Mutations in a helical minibinder against a Lactococcus ASCH domain

The target is an ASCH domain-containing protein from Lactococcus.

Target sequence: MKNHELKLDIRYFDDVKYGKKNFEIRNNDRDFKVGDILELKRFDGSRYVADVGVLGNPYMPVDKEQADTIKVRIKWMSRHLDDYNKLLEDAGLSFSSESVGLTLAIESVINDYFHTNTLPDGYVVLGVDLVKVVEG

Starting binder, 65 residues: MSKKFRRMVKFMAEMLFELMMFKELSEEDEEELLDIIKELREIIKNGESAESLKKRVKRLAEKNE

The predicted pose of the binder on its target:
């Protein structure tokens, strides 16, 4: 079981922190495995940041060790989500709002990052659960 | 597509979703999962019988309970 330190963009950090987003899309250059821990650090695109509660500018650039951090555990890895989604489409099936909602959320993030409907080679979708939130 | 066939496809797709999302599969079982998905898509397009595939899905699920 490994601990992987990763940047998490401010656009998604709170969604993951509060359980609204339960997946990550990452290049699998780190050999992710189910059971591994992701240590996700808040990142604004340029610098590690922390929420300091200043009205109008809530994030301060900080050293990596001081960045807002959340830990999640990898519960599953999508190796076949694209093929499964094609199966659903071919069959004209919708099983549950939860299953459809997850698929749409994943596709939306793929579009935001890659401007495509398919996951690029080398990337995986990681299903995650919060392990512990650092309370200030 | 007949009502019986549609119910069978739905049953299999639900089992495949659970395997894909909630189980740790061996490399061999991951390959079998993918093969089943692809064959089911072909059967849907061609209208062939799905009975052998249903047995494969059940076997994969039982192996990974």
């Amino acid at each position: 079981m490994k601990n992987h330190e990763l940047k998490l963009d401010i656009r998604y950090f709170d969604d993951v922190k509060y359980g609204k987003k339960n997946f990550e899309i990452r290049n699998n250059d780190r050999d992710f495995k189910v059971g591994d821990i992701l240590e996700l650090k808040r990142f604004d695109g340029s610098r590690y940041v922390a929420d300091v509660g200043v009205l109008g500018n809530p994030y301060m650039p900080v050293d990596k060790e001081q960045a807002d951090t959340i830990k999640v555990r990898i519960k599953w890895m999508s190796r076949h989500l694209d093929d499964y989604n094609k199966l659903l489409e071919d069959a004209g099936l919708s099983f549950s709002s939860e299953s459809v909602g997850l698929t749409l959320a994943i596709e939306s993030v793929i579009n935001d990052y890659f401007h495509t409907n398919t996951l690029p080679d080398g990337y995986v979708v990681l299903g995650v659960d919060l392990v512990k939130v650092v309370e200030g | 597509m007949s009502k019986k066939f549609r119910r069978m496809v739905k049953f299999m797709a639900e089992m495949l979703f659970e395997l894909m999302m909630f189980k740790e599969l061996s490399e061999e079982d991951e390959e079998e999962l993918l093969d089943i998905i692809k064959e089911l898509r072909e059967i849907i397009k061609n209208g062939e019988s799905a009975e052998s595939l249903k047995k494969r899905v059940k076997r994969l699920a039982e192996k990974n309970e």

The site centres on a target helix bearing D83, Y84, L87, D90 and A91, flanked by the W76 strand, loop residues H80, L93 and F95, and a further helix bearing L102. The binder presents its first two helices and their connecting loop. All structures here are computed, and every outcome is a prediction from a modelled interface rather than a measurement.

The first variant changes R to K at position 6 and A to I at position 13, both in the first helix. R6 hydrogen-bonds to the backbone of target A91, and the A13 backbone to target Y84. Relative to the starting design, predicted binding deteriorates. No reliable placement emerges, and the pairing obscures each mutation's share.

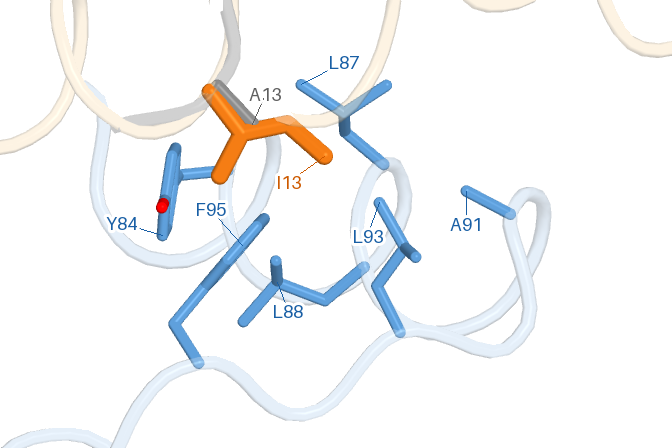
A to I at position 13, overlaid on the earlier pose near target Y84, L87 and F95, with the old side chain gray, the new one orange and target residues blue. Here and below, any dashes link polar atoms that lie close in one sampled model; a bond that most other predictions lack is treated as absent in the text.

Next come K to M at position 10 and L to N at position 33, whose original residues graze target L93 and H80, respectively. The pair presumably makes the binder inferior to the starting design. Its position is uncertain; polar asparagine, a poor helix former, may unsettle the second helix.

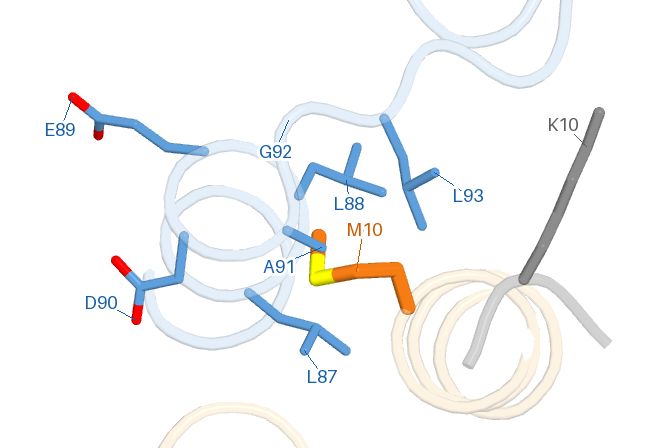
K to M at position 10, overlaid on the earlier pose near target A91 and L93.

Another variant combines F to H at position 17 with I to A at position 37. F17 rests against target Y84 and S99, and I37 against target D83, Y84 and L87. Predicted binding is diminished. The model cannot dock it confidently, perhaps because both mutations withdraw hydrophobic surface around Y84.

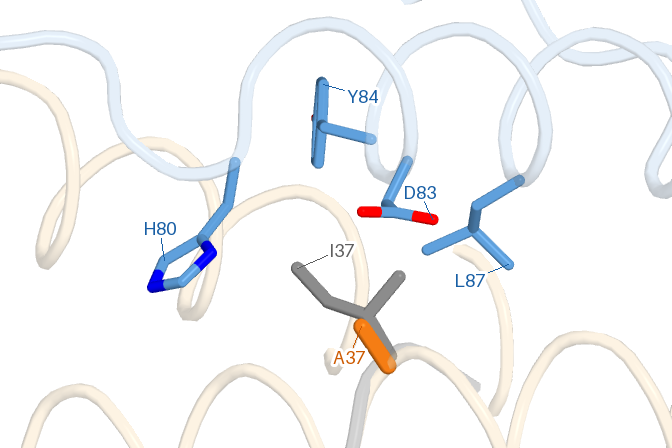
I to A at position 37, overlaid on the earlier pose near target D83, Y84 and L87.

A to I at position 13 is then made alone, where the alanine backbone bonds to target Y84. Against the starting design, modelled binding is weaker. No dependable pose results, so in this setting the larger, branched side chain is enough to do harm.

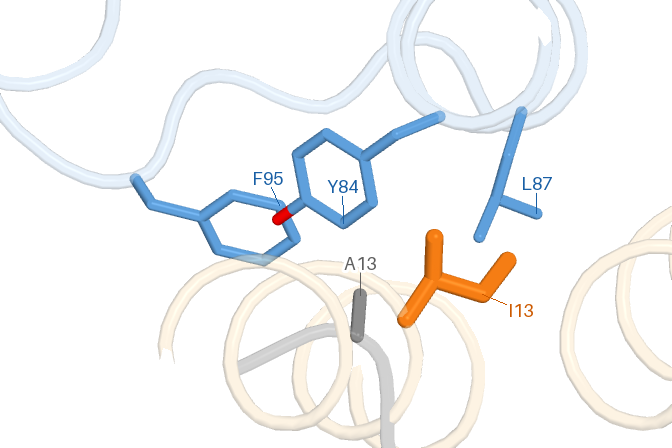
A to I at position 13, overlaid on the earlier pose near target Y84, L87 and F95.

K to H at position 38 replaces a second-helix lysine that only brushes target D83. This binder is predicted to roughly match the starting design. Histidine brushes D83 too, while binder I37 loses contact with target Y84. Position 38 seems too peripheral to matter much.

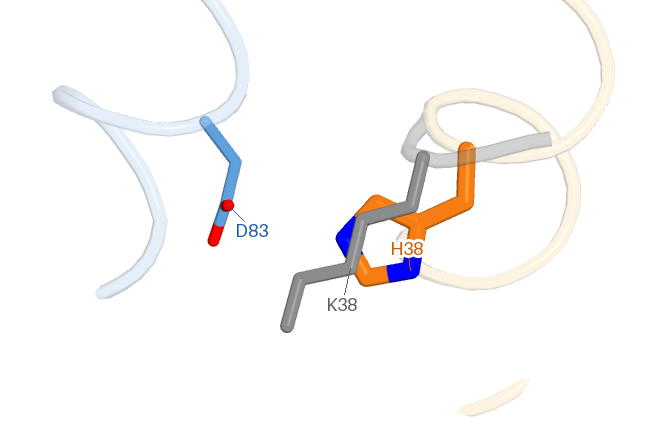
K to H at position 38, beside target D83.

The following variant has E to Q at position 14, which has no consistent target partner, and I to Y at position 44, which lies against target D90 and A91. It should bind less avidly than the starting design. Its pose is unresolved, and the tyrosine ring may be too large for the space beside A91.

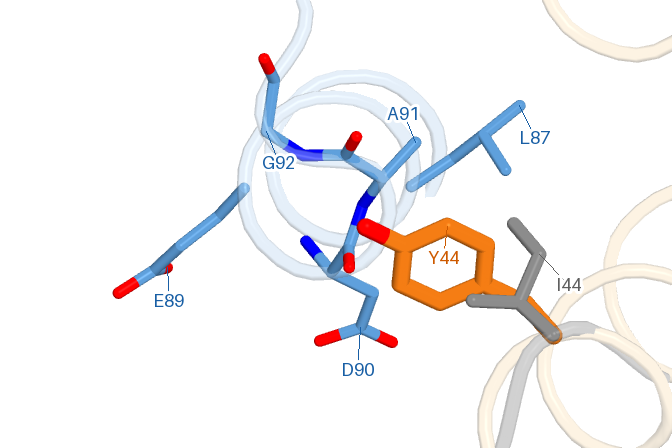
I to Y at position 44, overlaid on the earlier pose near target D90 and A91.

At the end of the first helix, M to F at position 21 accompanies F to E at position 22. M21 leans on target W76, whereas F22 makes no lasting contact. Predicted binding improves, and this becomes the best design so far. F21 nestles among target W76, H80, L81, Y84 and L102 and forms a backbone hydrogen bond with K75, which E22 just reaches. Binder F17 and E24 gain contacts, while M20, L34 and I37 lose some. A rigid ring filling a largely hydrophobic pocket is the likeliest explanation, though neither mutation is tested alone.

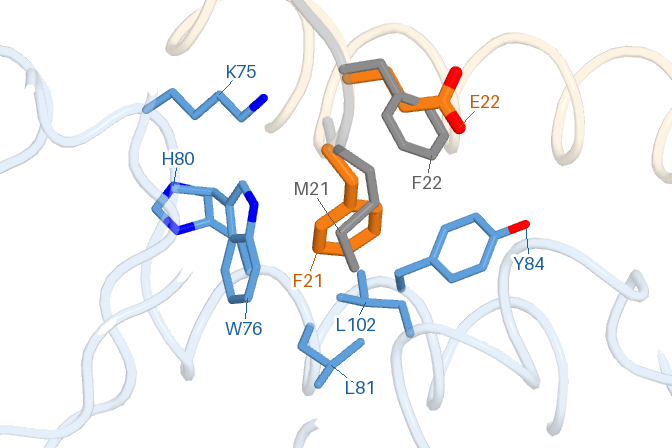
M to F at position 21 and F to E at position 22 near target K75, W76, L81 and L102, with the old binder overlaid on the new pose.

On this background, A to I at position 13 again replaces the alanine bonded to target Y84. It presumably leaves the binder far inferior to the best design so far. The complex is again poorly defined, so the changes at 21 and 22 do not suffice to accommodate isoleucine.

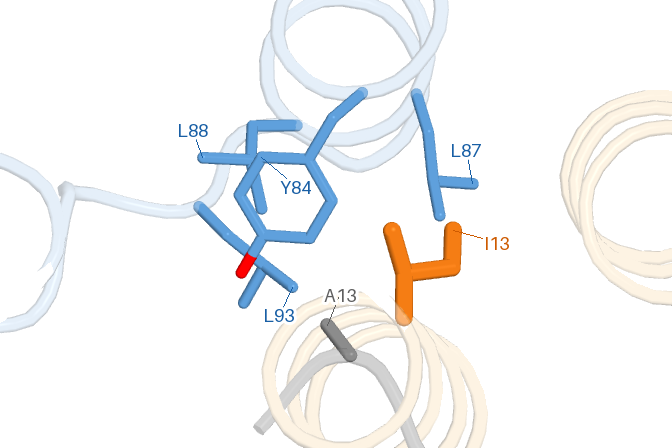
A to I at position 13, overlaid on the earlier pose near target Y84, L87 and L93.

F to Y at position 21 is paired with K to G at position 23. F21 occupies the pocket beside target W76, and loop residue K23 skims target K75. Predicted binding is greatly diminished. No trustworthy pose remains. Burying a hydroxyl among nonpolar groups may be costly, and glycine may also loosen the loop.

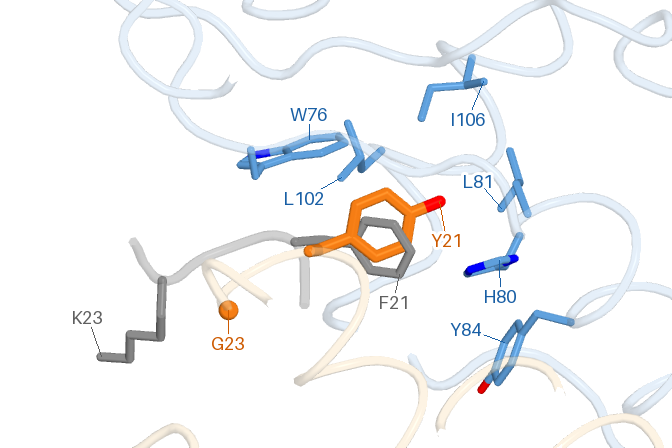
F to Y at position 21 and K to G at position 23, with target W76, L81, L102 and I106.

F to P at position 21 alters the same pocket residue alone. Against the best design so far, modelled binding is much weaker. The binder has no clear placement, plausibly because proline both removes the aromatic ring and distorts the helix.

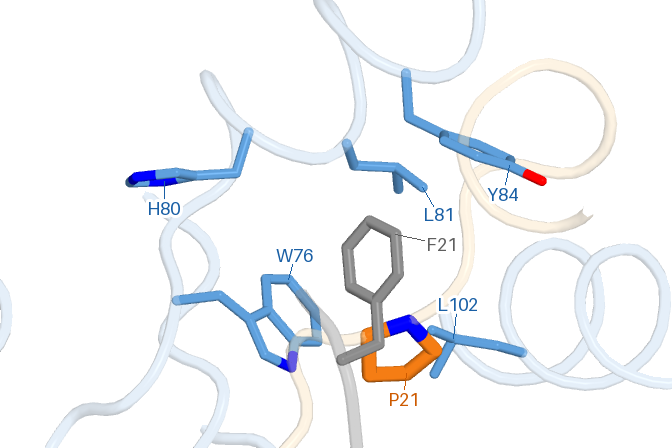
F to P at position 21, overlaid on the earlier pose near target W76, L81 and L102.

E to P at position 24 changes a loop glutamate that forms a salt bridge with target R73 but lies near the like-charged D129. This binder is predicted to outperform the best design so far and takes its place. P24 sits against target V34, and the F21 backbone bonds to target W76. Binder L34 and I37 regain contacts, while F17, F21 and E30 shed some. Proline may stiffen the loop favorably while removing the repulsion.

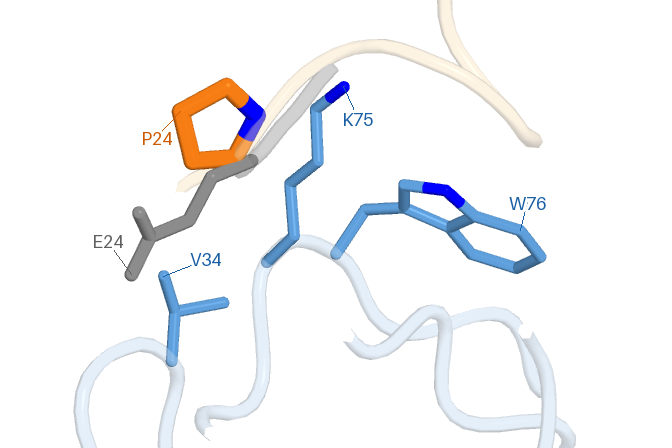
E to P at position 24 near target V34, K75 and W76, with the old binder overlaid on the new pose.

P to Q at position 24 then comes with L to I at position 34; P24 touches target V34, and L34 touches target H80 and D83. The mutant should bind less avidly than the best design so far. Q24 still meets V34, but I34 keeps only H80, and binder F21 loses target L102. A more flexible loop or poorer packing at 34 could be responsible.

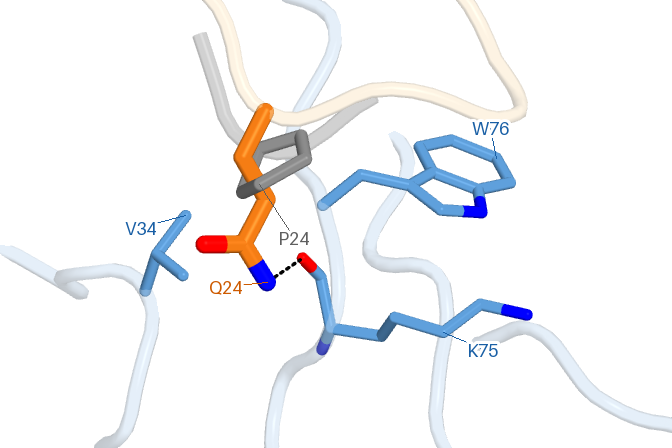
P to Q at position 24, near target V34, K75 and W76.

L to I at position 16 is combined with E to D at position 27. L16 lightly contacts target Y84 and L87, while E27 forms a salt bridge with target K33. Predicted binding remains about the same. D27 keeps the bridge, and I16 settles against Y84 as binder I37 leaves it, possibly an even exchange.

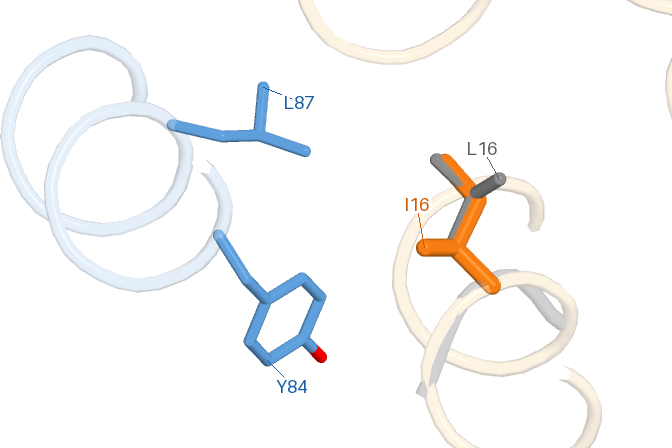
L to I at position 16, beside target Y84 and L87.

In the second helix, R to K at position 41 joins I to D at position 44. R41 lies along target K86 and L87 and pairs with D90, while I44 covers target D90 and A91. The result is presumably far inferior to the best design so far. No convincing complex forms. Aspartate would put negative charge beside D90, and lysine may reproduce the arginine's bridge poorly.

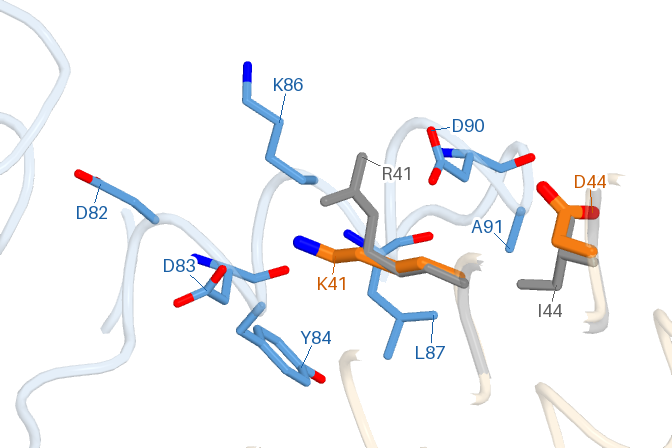
R to K at position 41 and I to D at position 44, overlaid on the earlier pose near target K86, D90 and A91.

The next variant carries I to Y at position 37 and K to Q at position 45. I37 sits on target D83, Y84 and L87, whereas K45 only skirts target D90. Predicted binding is sharply diminished. The pose is indeterminate; together with the earlier alanine variant, this suggests that position 37 needs a medium-sized side chain, although both had accompanying mutations.

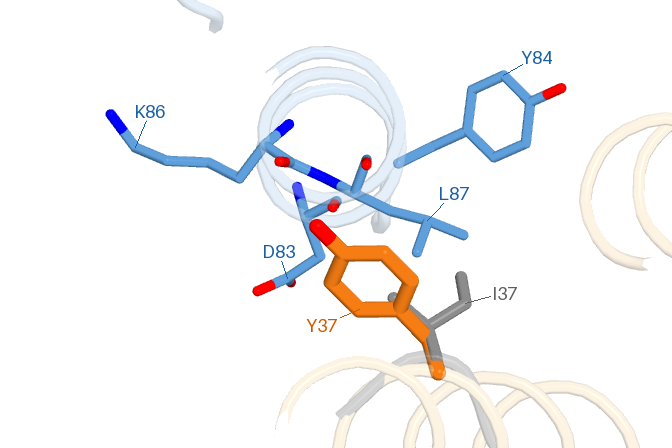
I to Y at position 37, overlaid on the earlier pose near target D83, Y84 and L87.

E to L at position 14 and L to F at position 40 replace residues that now rest on target F95 and L87, respectively. Against the best design so far, modelled binding is much weaker. The model finds no secure arrangement. Phenylalanine may crowd L87, but the loss of the glutamate could also contribute.

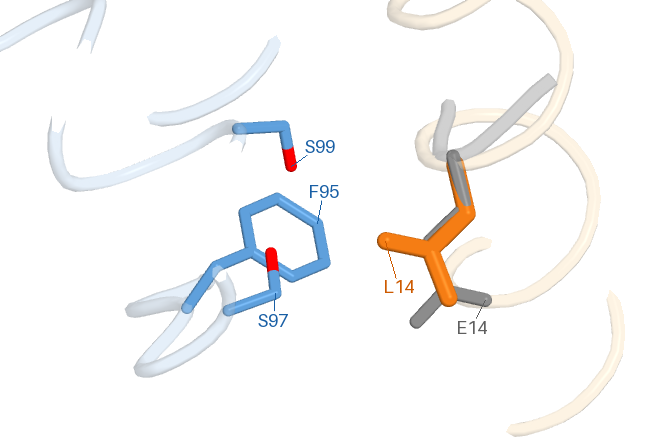
E to L at position 14, near target F95, S97 and S99.

A to I at position 13 now accompanies N to K at position 46. A13 bonds to target Y84 and touches F95, while N46 has no regular target contact. This binder is predicted to far outperform the best design so far, and both mutations are kept. I13 fits against target Y84, L87 and F95. Binder R6 and V9 gain packing on target L93, and K10 trades that contact for a hydrogen bond to the backbone of target S94. K46 makes no steady contact. Isoleucine plausibly fills a hydrophobic hollow, but its earlier losses imply a dependence on P24, K46 or both, which the contacts do not explain.

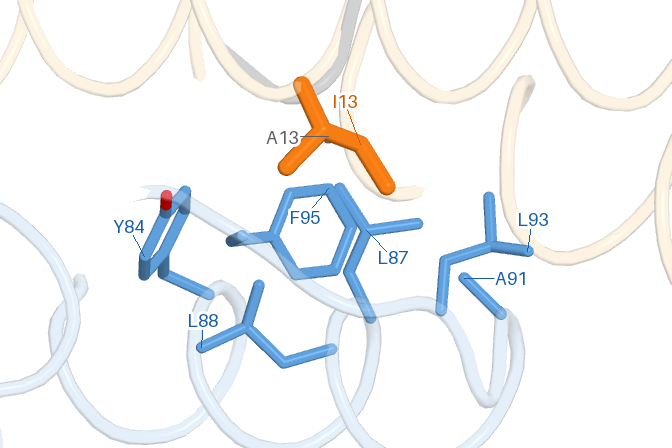
A to I at position 13, among target Y84, L87, L93 and F95.

L to I at position 16 is joined by E to L at position 48. L16 grazes target Y84 and L87, and loop residue E48 has no stable target partner. The mutant should bind more avidly than the best design so far, and it is retained. I16 again takes up Y84 as binder I37 releases it, and L48 makes no lasting contact. Since the same exchange earlier accompanied no gain, the contacts leave the improvement unexplained; L48 or the nearby I13 may matter.

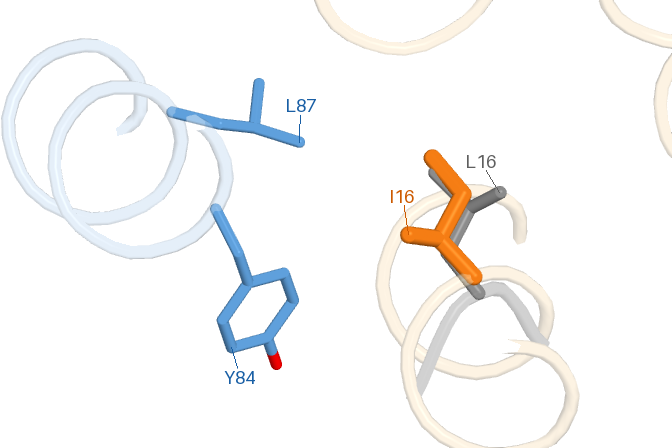
L to I at position 16, beside target Y84 and L87.

This last variant is the best overall, with a confidently modelled interface and far stronger predicted binding than the start. It carries I13, I16, F21, E22, P24, K46 and L48.

Final sequence: MSKKFRRMVKFMIEMIFELMFEKPLSEEDEEELLDIIKELREIIKKGLSAESLKKRVKRLAEKNE

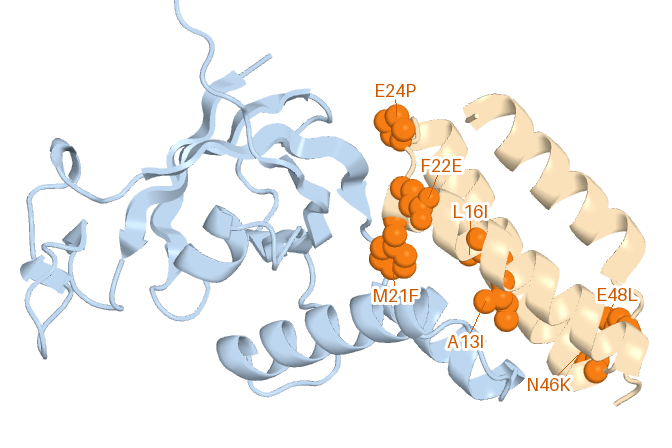
The final complex, with the target pale blue, the binder pale orange and side chains that differ from the start as orange spheres.

The predictions favor a continuous hydrophobic face around target Y84 and L87. The first helix supplies phenylalanine at 21 for the pocket lined by target W76, L81 and L102, supported by F17, M20 and I16. Isoleucine at 13 reaches target F95, but is favored only in designs that also carry P24 and K46. Proline suits loop position 24, against target V34. The second helix is best served by medium-sized aliphatic residues at 34, 37, 40 and 44, with charged residues at the rim: E30 pairs with target R79, and R41 with target D90.

The predictions disfavor proline at 21. Less certainly, because these mutations came in pairs, they argue against tyrosine at 21, histidine at 17, alanine at 37, aromatic bulk at 37, 40 or 44, and negative charge at 44 beside target D90.